# Antibody Fv variants against a Methylobacterium DUF5666 domain-containing protein

Target sequence: MRSILSALVLLGLSAAPALADPDEDFGTRYRGTVETREGDVLTLRLRAGGTAAIRMNDTTRLLTAAPATVRDIKPESYVSALSLPECGTARRAEAVTIHAPDLRGWFSGHRSWDTMPDAALTGGWIGDLSGDDPRRVVLNYEGGTKTVTVAADTKATQITRGEKALLTAGAEVTAFVAPDEAGKPVAEIIAVGRRGAVPSL

Starting Fv, numbered sequentially along each chain: VH: DVQLQESGPGLVKPSQSLSLTCTVTGYSIKRGNLLNWIRQFPGNKLEWMGYILFETYKSYNPSLKSRISITRDTSKNQFFLQLNSVTTEDTATYYCAINEFGDIYWGQGTLVTVSA VL: DIVLTQSPTIMSVSPGEKVTLTCSASSSVDNGVLYWYQQKPGSSPKVWIYSDSLLASGVPARFSGSGSGTSYSLTISSMEAEDAASYFCLQFTDSSQTFGGGTKLELK

Structure prediction before any mutation:
């Protein structure tokens, strides 16, 4: 049995709990395109290969991810930055998600992320915003701060509330799957790309 | 399921401080929640007063900024409003509210009258 | 510092009639979101429409929301007795939240 779910959970022999907030569990991420939908079950063709059936229910939250640019980041923005280590104390952004105002606080903190080796996701509000290309973004979150450099061509999306009607064949999604109260996998959150965007989470 | 209940003195004298507690049941306050206070004046006008996300991240209505403080105690599943130097114009029904990923849960409301 | 204006303050509507409630902003809300709340006497406000046009759970399909920029509306395709309430718009930006003055919708 090939485990599509295993990439997220293990902090392994990398060992020190220094970088991620251990209180955060965003479940297993499934990334791909909707192949079919039958009621509340999506069949995804996974970017990593193969397919997965993703179950939704009436508590599943839907978000849209639409195209944005890094110039849309403002001093009052709340953002999530997917980043890799860089020399010194700075990190280099691979992607930025700009949160709609009613989605502030989501992903607050700094933790390992499953997209690439050594990747981290930092959610926070802007402490300082300077430069042009690259922009220097200081993100504040509870318990810390991170400085992230953001090149002008870094992928940027904006998330807003979505609805299940957007989950049609060909839609790009990231599904956040965790056990429900009975221990069965269910999507807690599904981010759906719009207008050519792919959710960068 | 989720219930919010405001509590505190219903009568406050001018120049004193108004202090309210929001107690949350059926839901545990999480780090991603915006914890709001809103008031409704006689005549039904609503005013957003502010929110707390974390102790180091709060947002207040500019009209109240000099006299408002919002705090939380997640171990008790509560958050708090303090409004200093009240006048009779602060007489209103006070609501607490939680924003969880755009879903907003409101409390029952408590009337606070500011009168000599 | 966005001011939301709702007019009229009171609207009386017969059963079955189409209702349009308006919310005008003093400057664009494009960088934010606009919500609609319903409030019945003796109850706290309830979110009715999220993000300009998304109906909250349990809201009848006869309701819809639309708008952009400085002009937003809530529409009821056919007035029902249970729809009599006060309706408030709310804007969220990253720096502030502002309510409109409300429209009281009455059944004639």
């Amino acid at each position: 049995m090939r485990s599509i779910l295993s990439a997220l959970v293990l902090l392994g022999l990398s060992a020190a709990p220094a970088l991620a907030d251990p209180d955060e569990d965003f479940g297993t991420r499934y990334r791909g395109t909707v192949e079919t939908r039958e009621g509340d079950v999506l069949t995804l063709r996974l970017r990593a290969g193969g397919t997965a059936a993703i179950r939704m229910n009436d508590t599943t939250r839907l978000l849209t991810a639409a195209p944005a640019t890094v110039r849309d980041i403002k001093p009052e923005s709340y953002v999530s930055a997917l980043s890799l280590p860089e020399c010194g104390t700075a990190r280099r952004a691979e992607a930025v998600t700009i949160h709609a105002p009613d989605l502030r606080g989501w992903f607050s903190g700094h933790r390992s992320w499953d997209t690439m080796p050594d990747a981290a996701l930092t959610g926070g509000w802007i402490g300082d915003l300077s430069g042009d290309d690259p922009r220097r973004v200081v993100l504040n979150y509870e318990g810390g701060t991170k400085t992230v450099t953001v090149a002008a061509d870094t992928k940027a999306t904006q998330i807003t509330r979505g609805e299940k009607a957007l989950l049609t064949a060909g839609a790009e999604v990231t599904a956040f799957v965790a056990p429900d109260e009975a221990g069965k996998p269910v999507a807690e959150i599904i981010a759906v790309g719009r207008r050519g965007a792919v959710p960068s989470l | 399921d989720v219930q919010l209940q405001e509590s505190g003195p219903g009568l406050v004298k001018p120049s004193q401080s108004l202090s309210l507690t929001c107690t949350v049941t059926g839901y545990s306050i999480k780090r991603g929640n915006l914890l709001n206070w809103i008031r409704q004046f006689p005549g039904n006008k609503l005013e957003w007063m502010g929110y707390i996300l974390f102790e180091t991240y709060k947002s207040y209505n500019p009209s109240l900024k000099s006299r408002i403080s919002i705090t939380r105690d997640t171990s008790k599943n509560q958050f708090f409003l303090q409004l200093n130097s009240v006048t009779t114009e602060d007489t209103a029904t006070y609501y607490c509210a939680i924003n969880e990923f755009g879903d907003i849960y409101w409390g029952q409301g408590t009337l606070v009258t500011v009168s000599a | 510092d966005i001011v939301l204006t709702q007019s009229p303050t009171i609207m009386s509507v017969s059963p079955g009639e189409k209702v349009t409630l308006t919310c005008s902003a003093s400057s664009s809300v494009d960088n934010g979101v606009l919500y609609w709340y319903q409030q019945k006497p003796g109850s706290s406000p309830k979110v009715w429409i999220y993000s300009d046009s998304l109906l909250a759970s349990g809201v009848p399909a006869r309701f819809s929301g639309s708008g952009s920029g400085t002009s937003y509306s809530l529409t009821i395709s056919s007035m029902e007795a249970e729809d009599a309430a006060s309706y408030f718009c709310l804007q969220f930006t990253d720096s502030s939240q502002t309510f409109g003055g409300g429209t009281k919708l009455e059944l004639k």

All structures and binding outcomes here were computed, and none was tested by experiment.

## Heavy-chain Y57H

The predicted verdict on heavy-chain Y57H, in CDR-H2, was unchanged binding. Tyr57 had hydrogen-bonded to target Arg104 and rested against target Trp125. Histidine kept only the tryptophan contact, suggesting that the hydrogen bond was dispensable with a ring still in place. The starting design remained the parent.

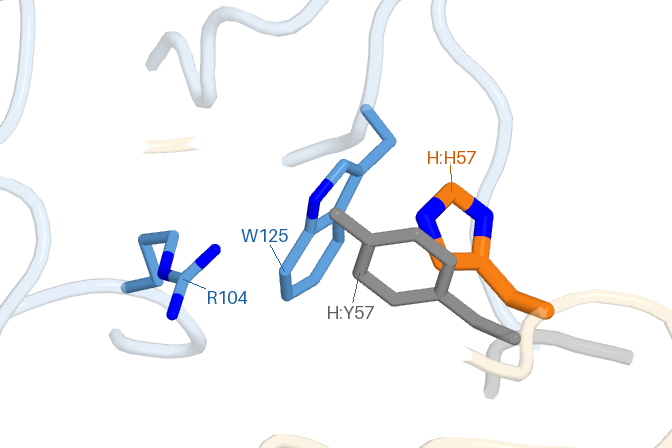
Heavy-chain Y57H beside target Arg104 and Trp125, with the old side chain in gray, the new one in orange and target residues in blue. In every panel, a dashed line is a polar contact in that particular model; some don't hold up in repeat predictions, and the text doesn't count them.

## Light-chain N31R

Light-chain N31R, in CDR-L1, did not move predicted binding and was not kept. Asn31 had only grazed target Pro101, whereas arginine formed a salt bridge with target Asp72. Exposed ion pairs often gain little over contact with water, which may explain the result.

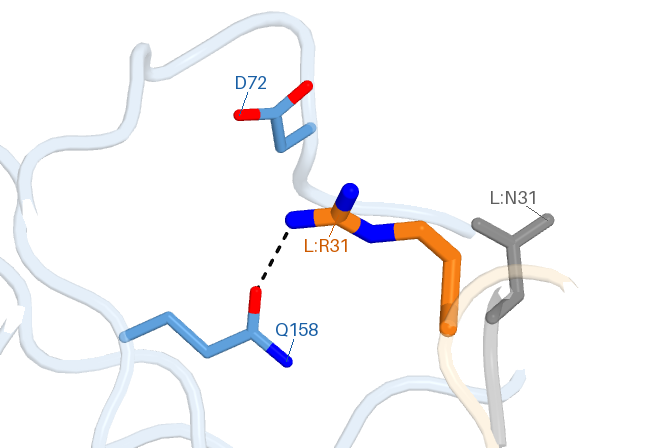
Light-chain N31R with target Asp72 and Gln158.

## Heavy-chain L34F

Modelling heavy-chain L34F, in CDR-H1, suggested much poorer binding, and the edit was dropped. Both leucine and phenylalanine lay against target Arg104. Elsewhere, heavy-chain Tyr57 lost its hydrogen bond to that arginine, and heavy-chain Leu53 traded target Gly105 for Trp125. The rigid ring may have crowded a site suited to leucine, although these contact changes hardly explained so large a decline.

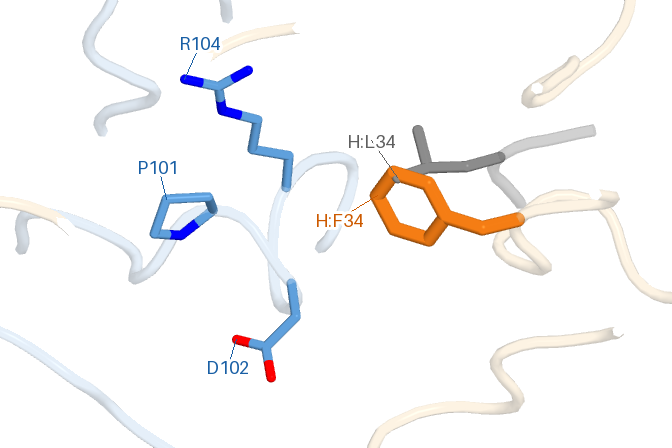
Heavy-chain L34F with target Pro101, Asp102 and Arg104.

## Light-chain V33N

With light-chain V33N, in CDR-L1, the binder was predicted to grip the target far more loosely than the parent did. Val33 had packed against target Asp102, while asparagine merely brushed target Ala100 and Pro101. A compact nonpolar side chain probably fitted this loop better than an amide with no hydrogen-bond partner on the target. Valine was retained.

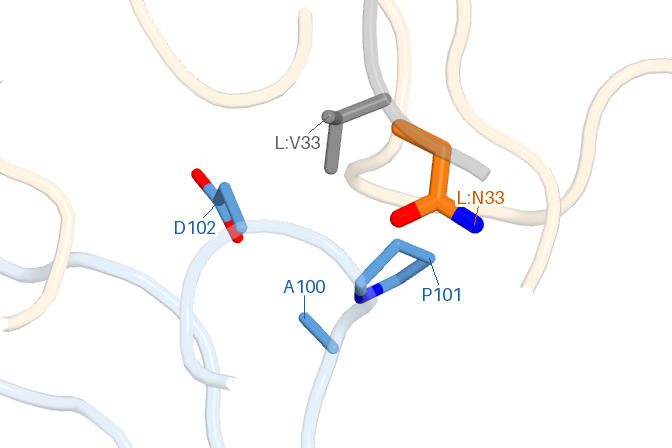
Light-chain V33N with target Ala100, Pro101 and Asp102.

## Heavy-chain G32R and light-chain L54I

In the model, heavy-chain G32R with light-chain L54I appeared to leave the binder no better or worse at binding. In CDR-H1, Gly32 had made scant contact with target Arg104 and Gly105. Arginine packed on target Gly105 and Trp106, and its backbone hydrogen-bonded to target Glu24. In CDR-L2, isoleucine kept leucine's contacts with target Arg161 and Gly162 but lost Glu163. The pair was not carried forward.

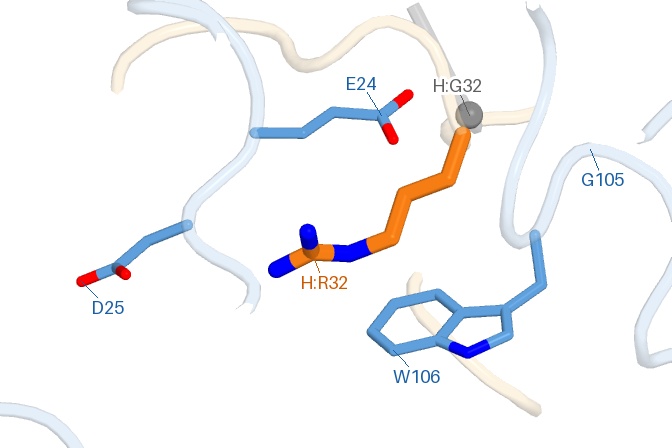
Heavy-chain G32R with target Glu24, Asp25, Gly105 and Trp106.

## Heavy-chain G32R

For heavy-chain G32R alone, the predicted verdict was improved binding, and this variant became the parent. Arginine again lay against target Gly105 and Trp106, this time donating a hydrogen bond to the backbone of target Asp23. Heavy-chain Lys30 and Arg31 also gained contacts with that aspartate.

Filling space that glycine had left empty apparently outweighed the like charge of nearby target Arg61. The comparison with the preceding variant implied that light-chain L54I had cancelled the benefit, perhaps because isoleucine, branched nearer the backbone, fitted less well.

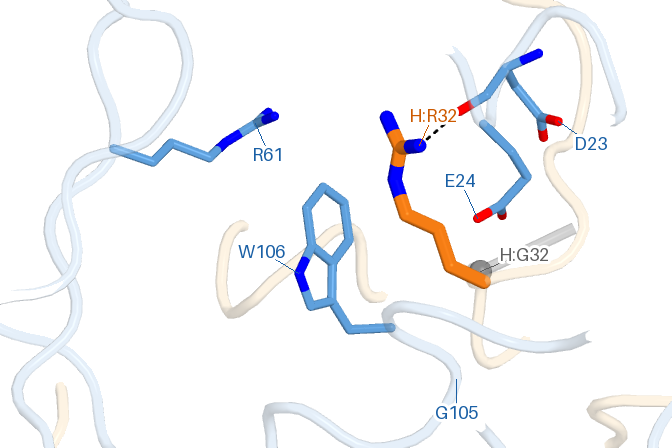
Heavy-chain G32R with target Asp23, Glu24, Arg61, Gly105 and Trp106.

## Heavy-chain Y105N

Heavy-chain Y105N, in CDR-H3, made no appreciable difference to predicted binding. Tyr105 had only skimmed target Arg61, and asparagine made no consistent contact, so the position seemed peripheral. A salt bridge between heavy-chain Arg31 and target Asp21 also disappeared at no evident cost. The parent stood.

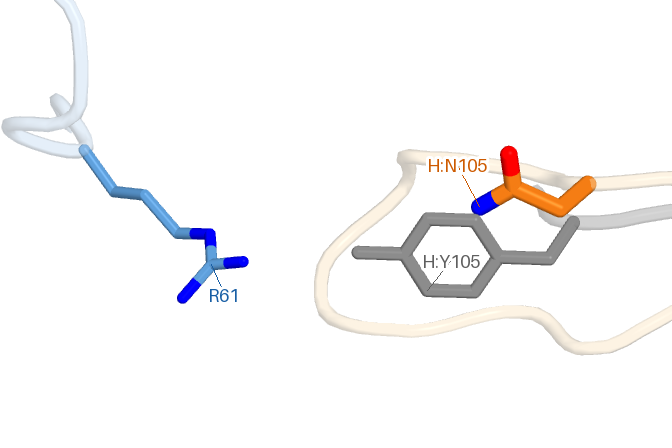
Heavy-chain Y105N with target Arg61.

## Light-chain F92A

Calculations on light-chain F92A, in CDR-L3, suggested poorer binding, and it was discarded. Phe92 had covered target Pro101 and Asp102, but alanine reached only the proline. Backbone hydrogen bonds from heavy-chain Arg31, Phe101 and Gly102 to target Asp23, Arg161 and Asp102, respectively, were also lost. A methyl group was probably too small to fill the space beside the target loop.

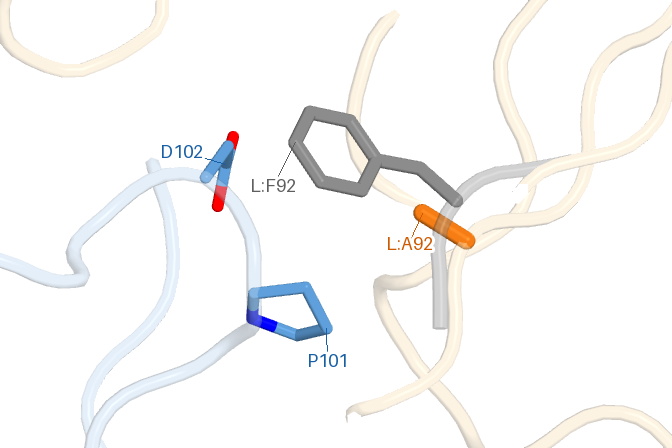
Light-chain F92A with target Pro101 and Asp102.

## Heavy-chain Y51L

Once heavy-chain Y51L was made in CDR-H2, the binder was expected to hold the target about as tightly as the parent did. Tyrosine's hydrogen bond to target Arg104 gave way to a glancing leucine contact. The backbone hydrogen bonds lost with light-chain F92A vanished here too, so their loss alone was unlikely to explain that earlier decline. Tyrosine was retained.

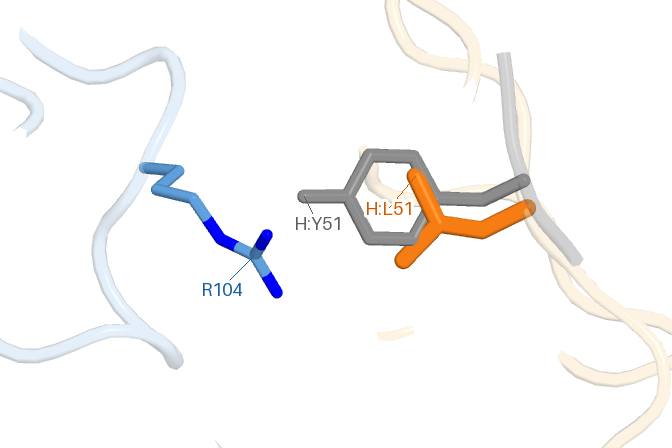
Heavy-chain Y51L with target Arg104.

## Heavy-chain N99I

Heavy-chain N99I, in CDR-H3, appeared to leave modelled binding as it was, and was not adopted. Asparagine and isoleucine each made only marginal contact with target Asp102, so the added hydrophobic surface presumably had little to cover. Heavy-chain Tyr51 lost its hydrogen bond to target Arg104, again without apparent penalty.

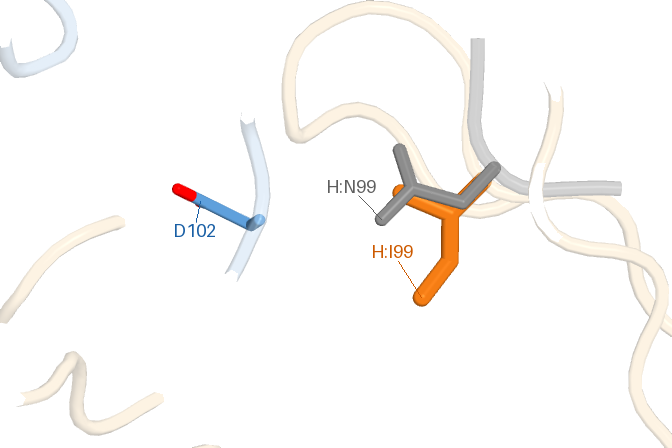
Heavy-chain N99I with target Asp102.

## Heavy-chain F101L and light-chain F92I

The computed verdict on heavy-chain F101L with light-chain F92I was improved binding, and this variant became the parent. In CDR-H3, leucine preserved phenylalanine's packing on target Arg61, Leu103 and Trp106, but gave up the contact with target Leu63 and a backbone hydrogen bond to target Arg161. Light-chain Ile92 kept target Pro101 and lost Asp102. Heavy-chain Glu100 gained a backbone hydrogen bond to target Arg61.

The smaller aliphatic side chains may have let the loops settle more comfortably, but the contacts did not clearly explain the gain, and neither edit could be credited alone. Since Ile92 lacked the same contact as Ala92, alanine's shortcoming was more plausibly its small volume.

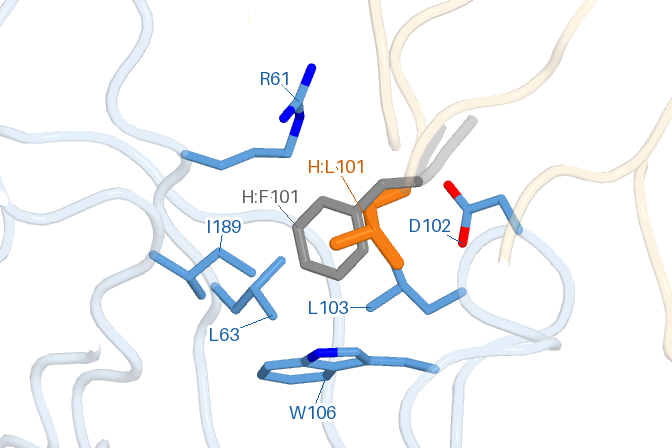
Heavy-chain F101L with target Arg61, Leu63, Asp102, Leu103, Trp106 and Ile189.

## Heavy-chain L101N

Heavy-chain L101N impaired predicted binding and was not kept. Asparagine matched leucine's contacts with target Arg61, Leu103 and Trp106 and added a hydrogen bond to the backbone of target Leu62, while heavy-chain Glu100 lost its backbone bond to target Arg61. The new bond probably did not repay the cost of burying an amide in a largely hydrophobic site.

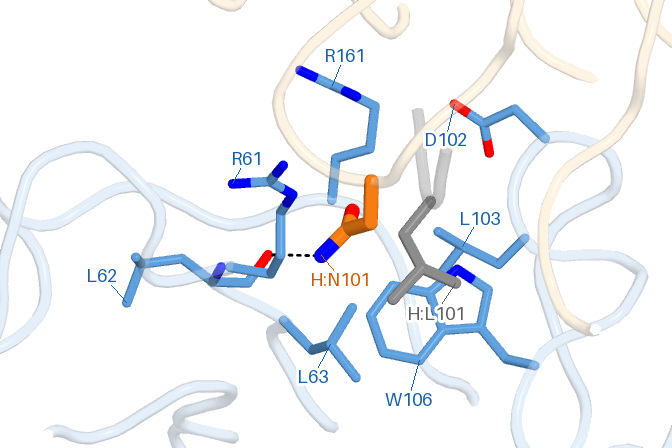
Heavy-chain L101N with target Arg61, Leu62, Leu63, Leu103 and Trp106.

## Heavy-chain L101Y

Modelling heavy-chain L101Y suggested poorer binding, so leucine stayed. Tyrosine kept target Arg61 and Trp106 and made a backbone hydrogen bond to target Arg161, but no longer packed on target Leu103. Heavy-chain Gly102 lost its backbone pairing with target Asp102, and heavy-chain Asp103 its salt bridge with target Arg161. The longer, hydroxyl-tipped ring may have displaced CDR-H3.

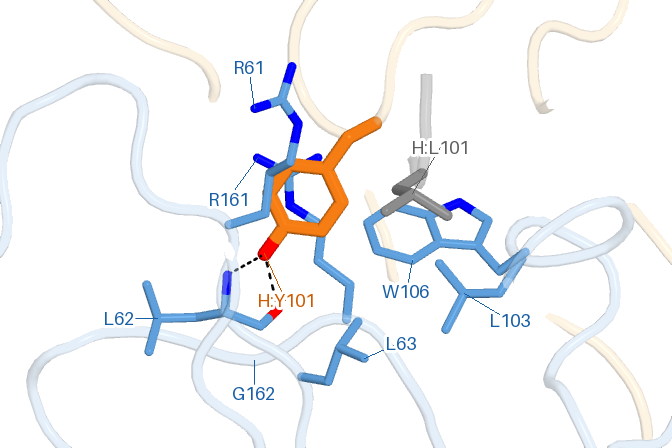
Heavy-chain L101Y with target Arg61, Leu103, Trp106 and Arg161.

## Heavy-chain E100D

With heavy-chain E100D, in CDR-H3, the predicted grip was about as tight as the parent's. Aspartate preserved both the salt bridge and the backbone hydrogen bond to target Arg61, although heavy-chain Leu101 no longer packed on that residue. Either acid seemed long enough, and glutamate was retained.

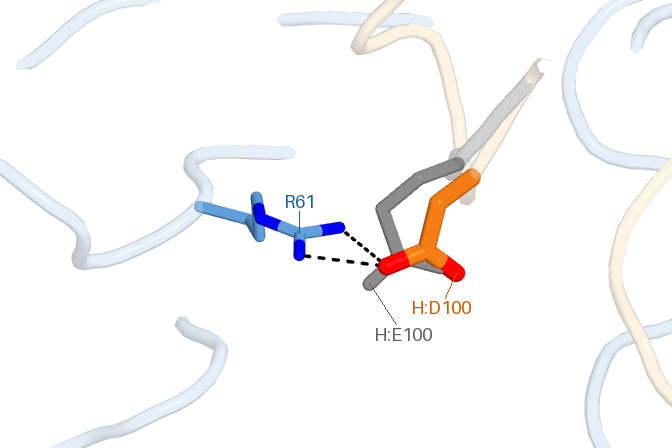
Heavy-chain E100D with target Arg61.

## Final design

The best design carried heavy-chain G32R and F101L and light-chain F92I. It had a confidently modelled interface and was predicted to bind better than the starting Fv.

Final sequence: VH: DVQLQESGPGLVKPSQSLSLTCTVTGYSIKRRNLLNWIRQFPGNKLEWMGYILFETYKSYNPSLKSRISITRDTSKNQFFLQLNSVTTEDTATYYCAINELGDIYWGQGTLVTVSA VL: DIVLTQSPTIMSVSPGEKVTLTCSASSSVDNGVLYWYQQKPGSSPKVWIYSDSLLASGVPARFSGSGSGTSYSLTISSMEAEDAASYFCLQITDSSQTFGGGTKLELK

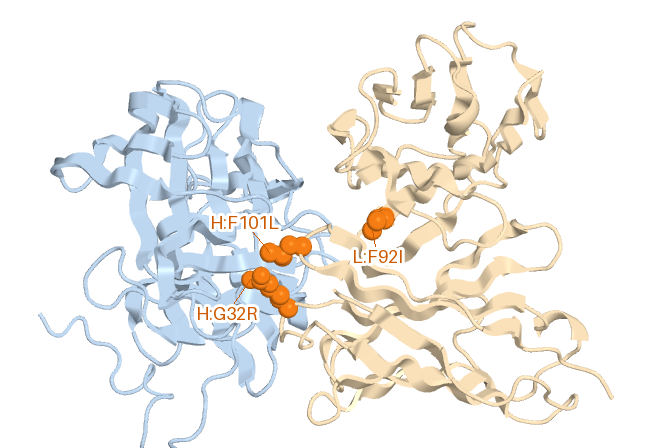
The final complex, with the target in pale blue, the binder in pale orange and side chains that differ from the start as orange spheres.

## What the predictions favored

The predictions favored close, mostly aliphatic packing around the target loop from Pro101 to Trp106. This came from heavy-chain Leu34 against target Arg104, heavy-chain Leu101 against target Leu103 and Trp106, light-chain Val33 against target Asp102, and light-chain Ile92 against target Pro101. Heavy-chain position 32 benefited from arginine reaching across target Gly105 and Trp106, and light-chain position 54 appeared to prefer leucine to isoleucine.

Acidic side chains at heavy-chain 100 and 103 paired with target Arg61, the latter also with Arg161, and light-chain Asp94 paired with target Arg104, although removing these charges was never tried. Heavy-chain positions 51, 57, 99 and 105 and light-chain 31 tolerated the edits made there.

The predictions argued most strongly against phenylalanine at heavy-chain 34 and asparagine at light-chain 33, and also against alanine at light-chain 92 and asparagine or tyrosine at heavy-chain 101. Overall, they favored side chains of fitting size and polarity over an extra hydrogen bond or salt bridge.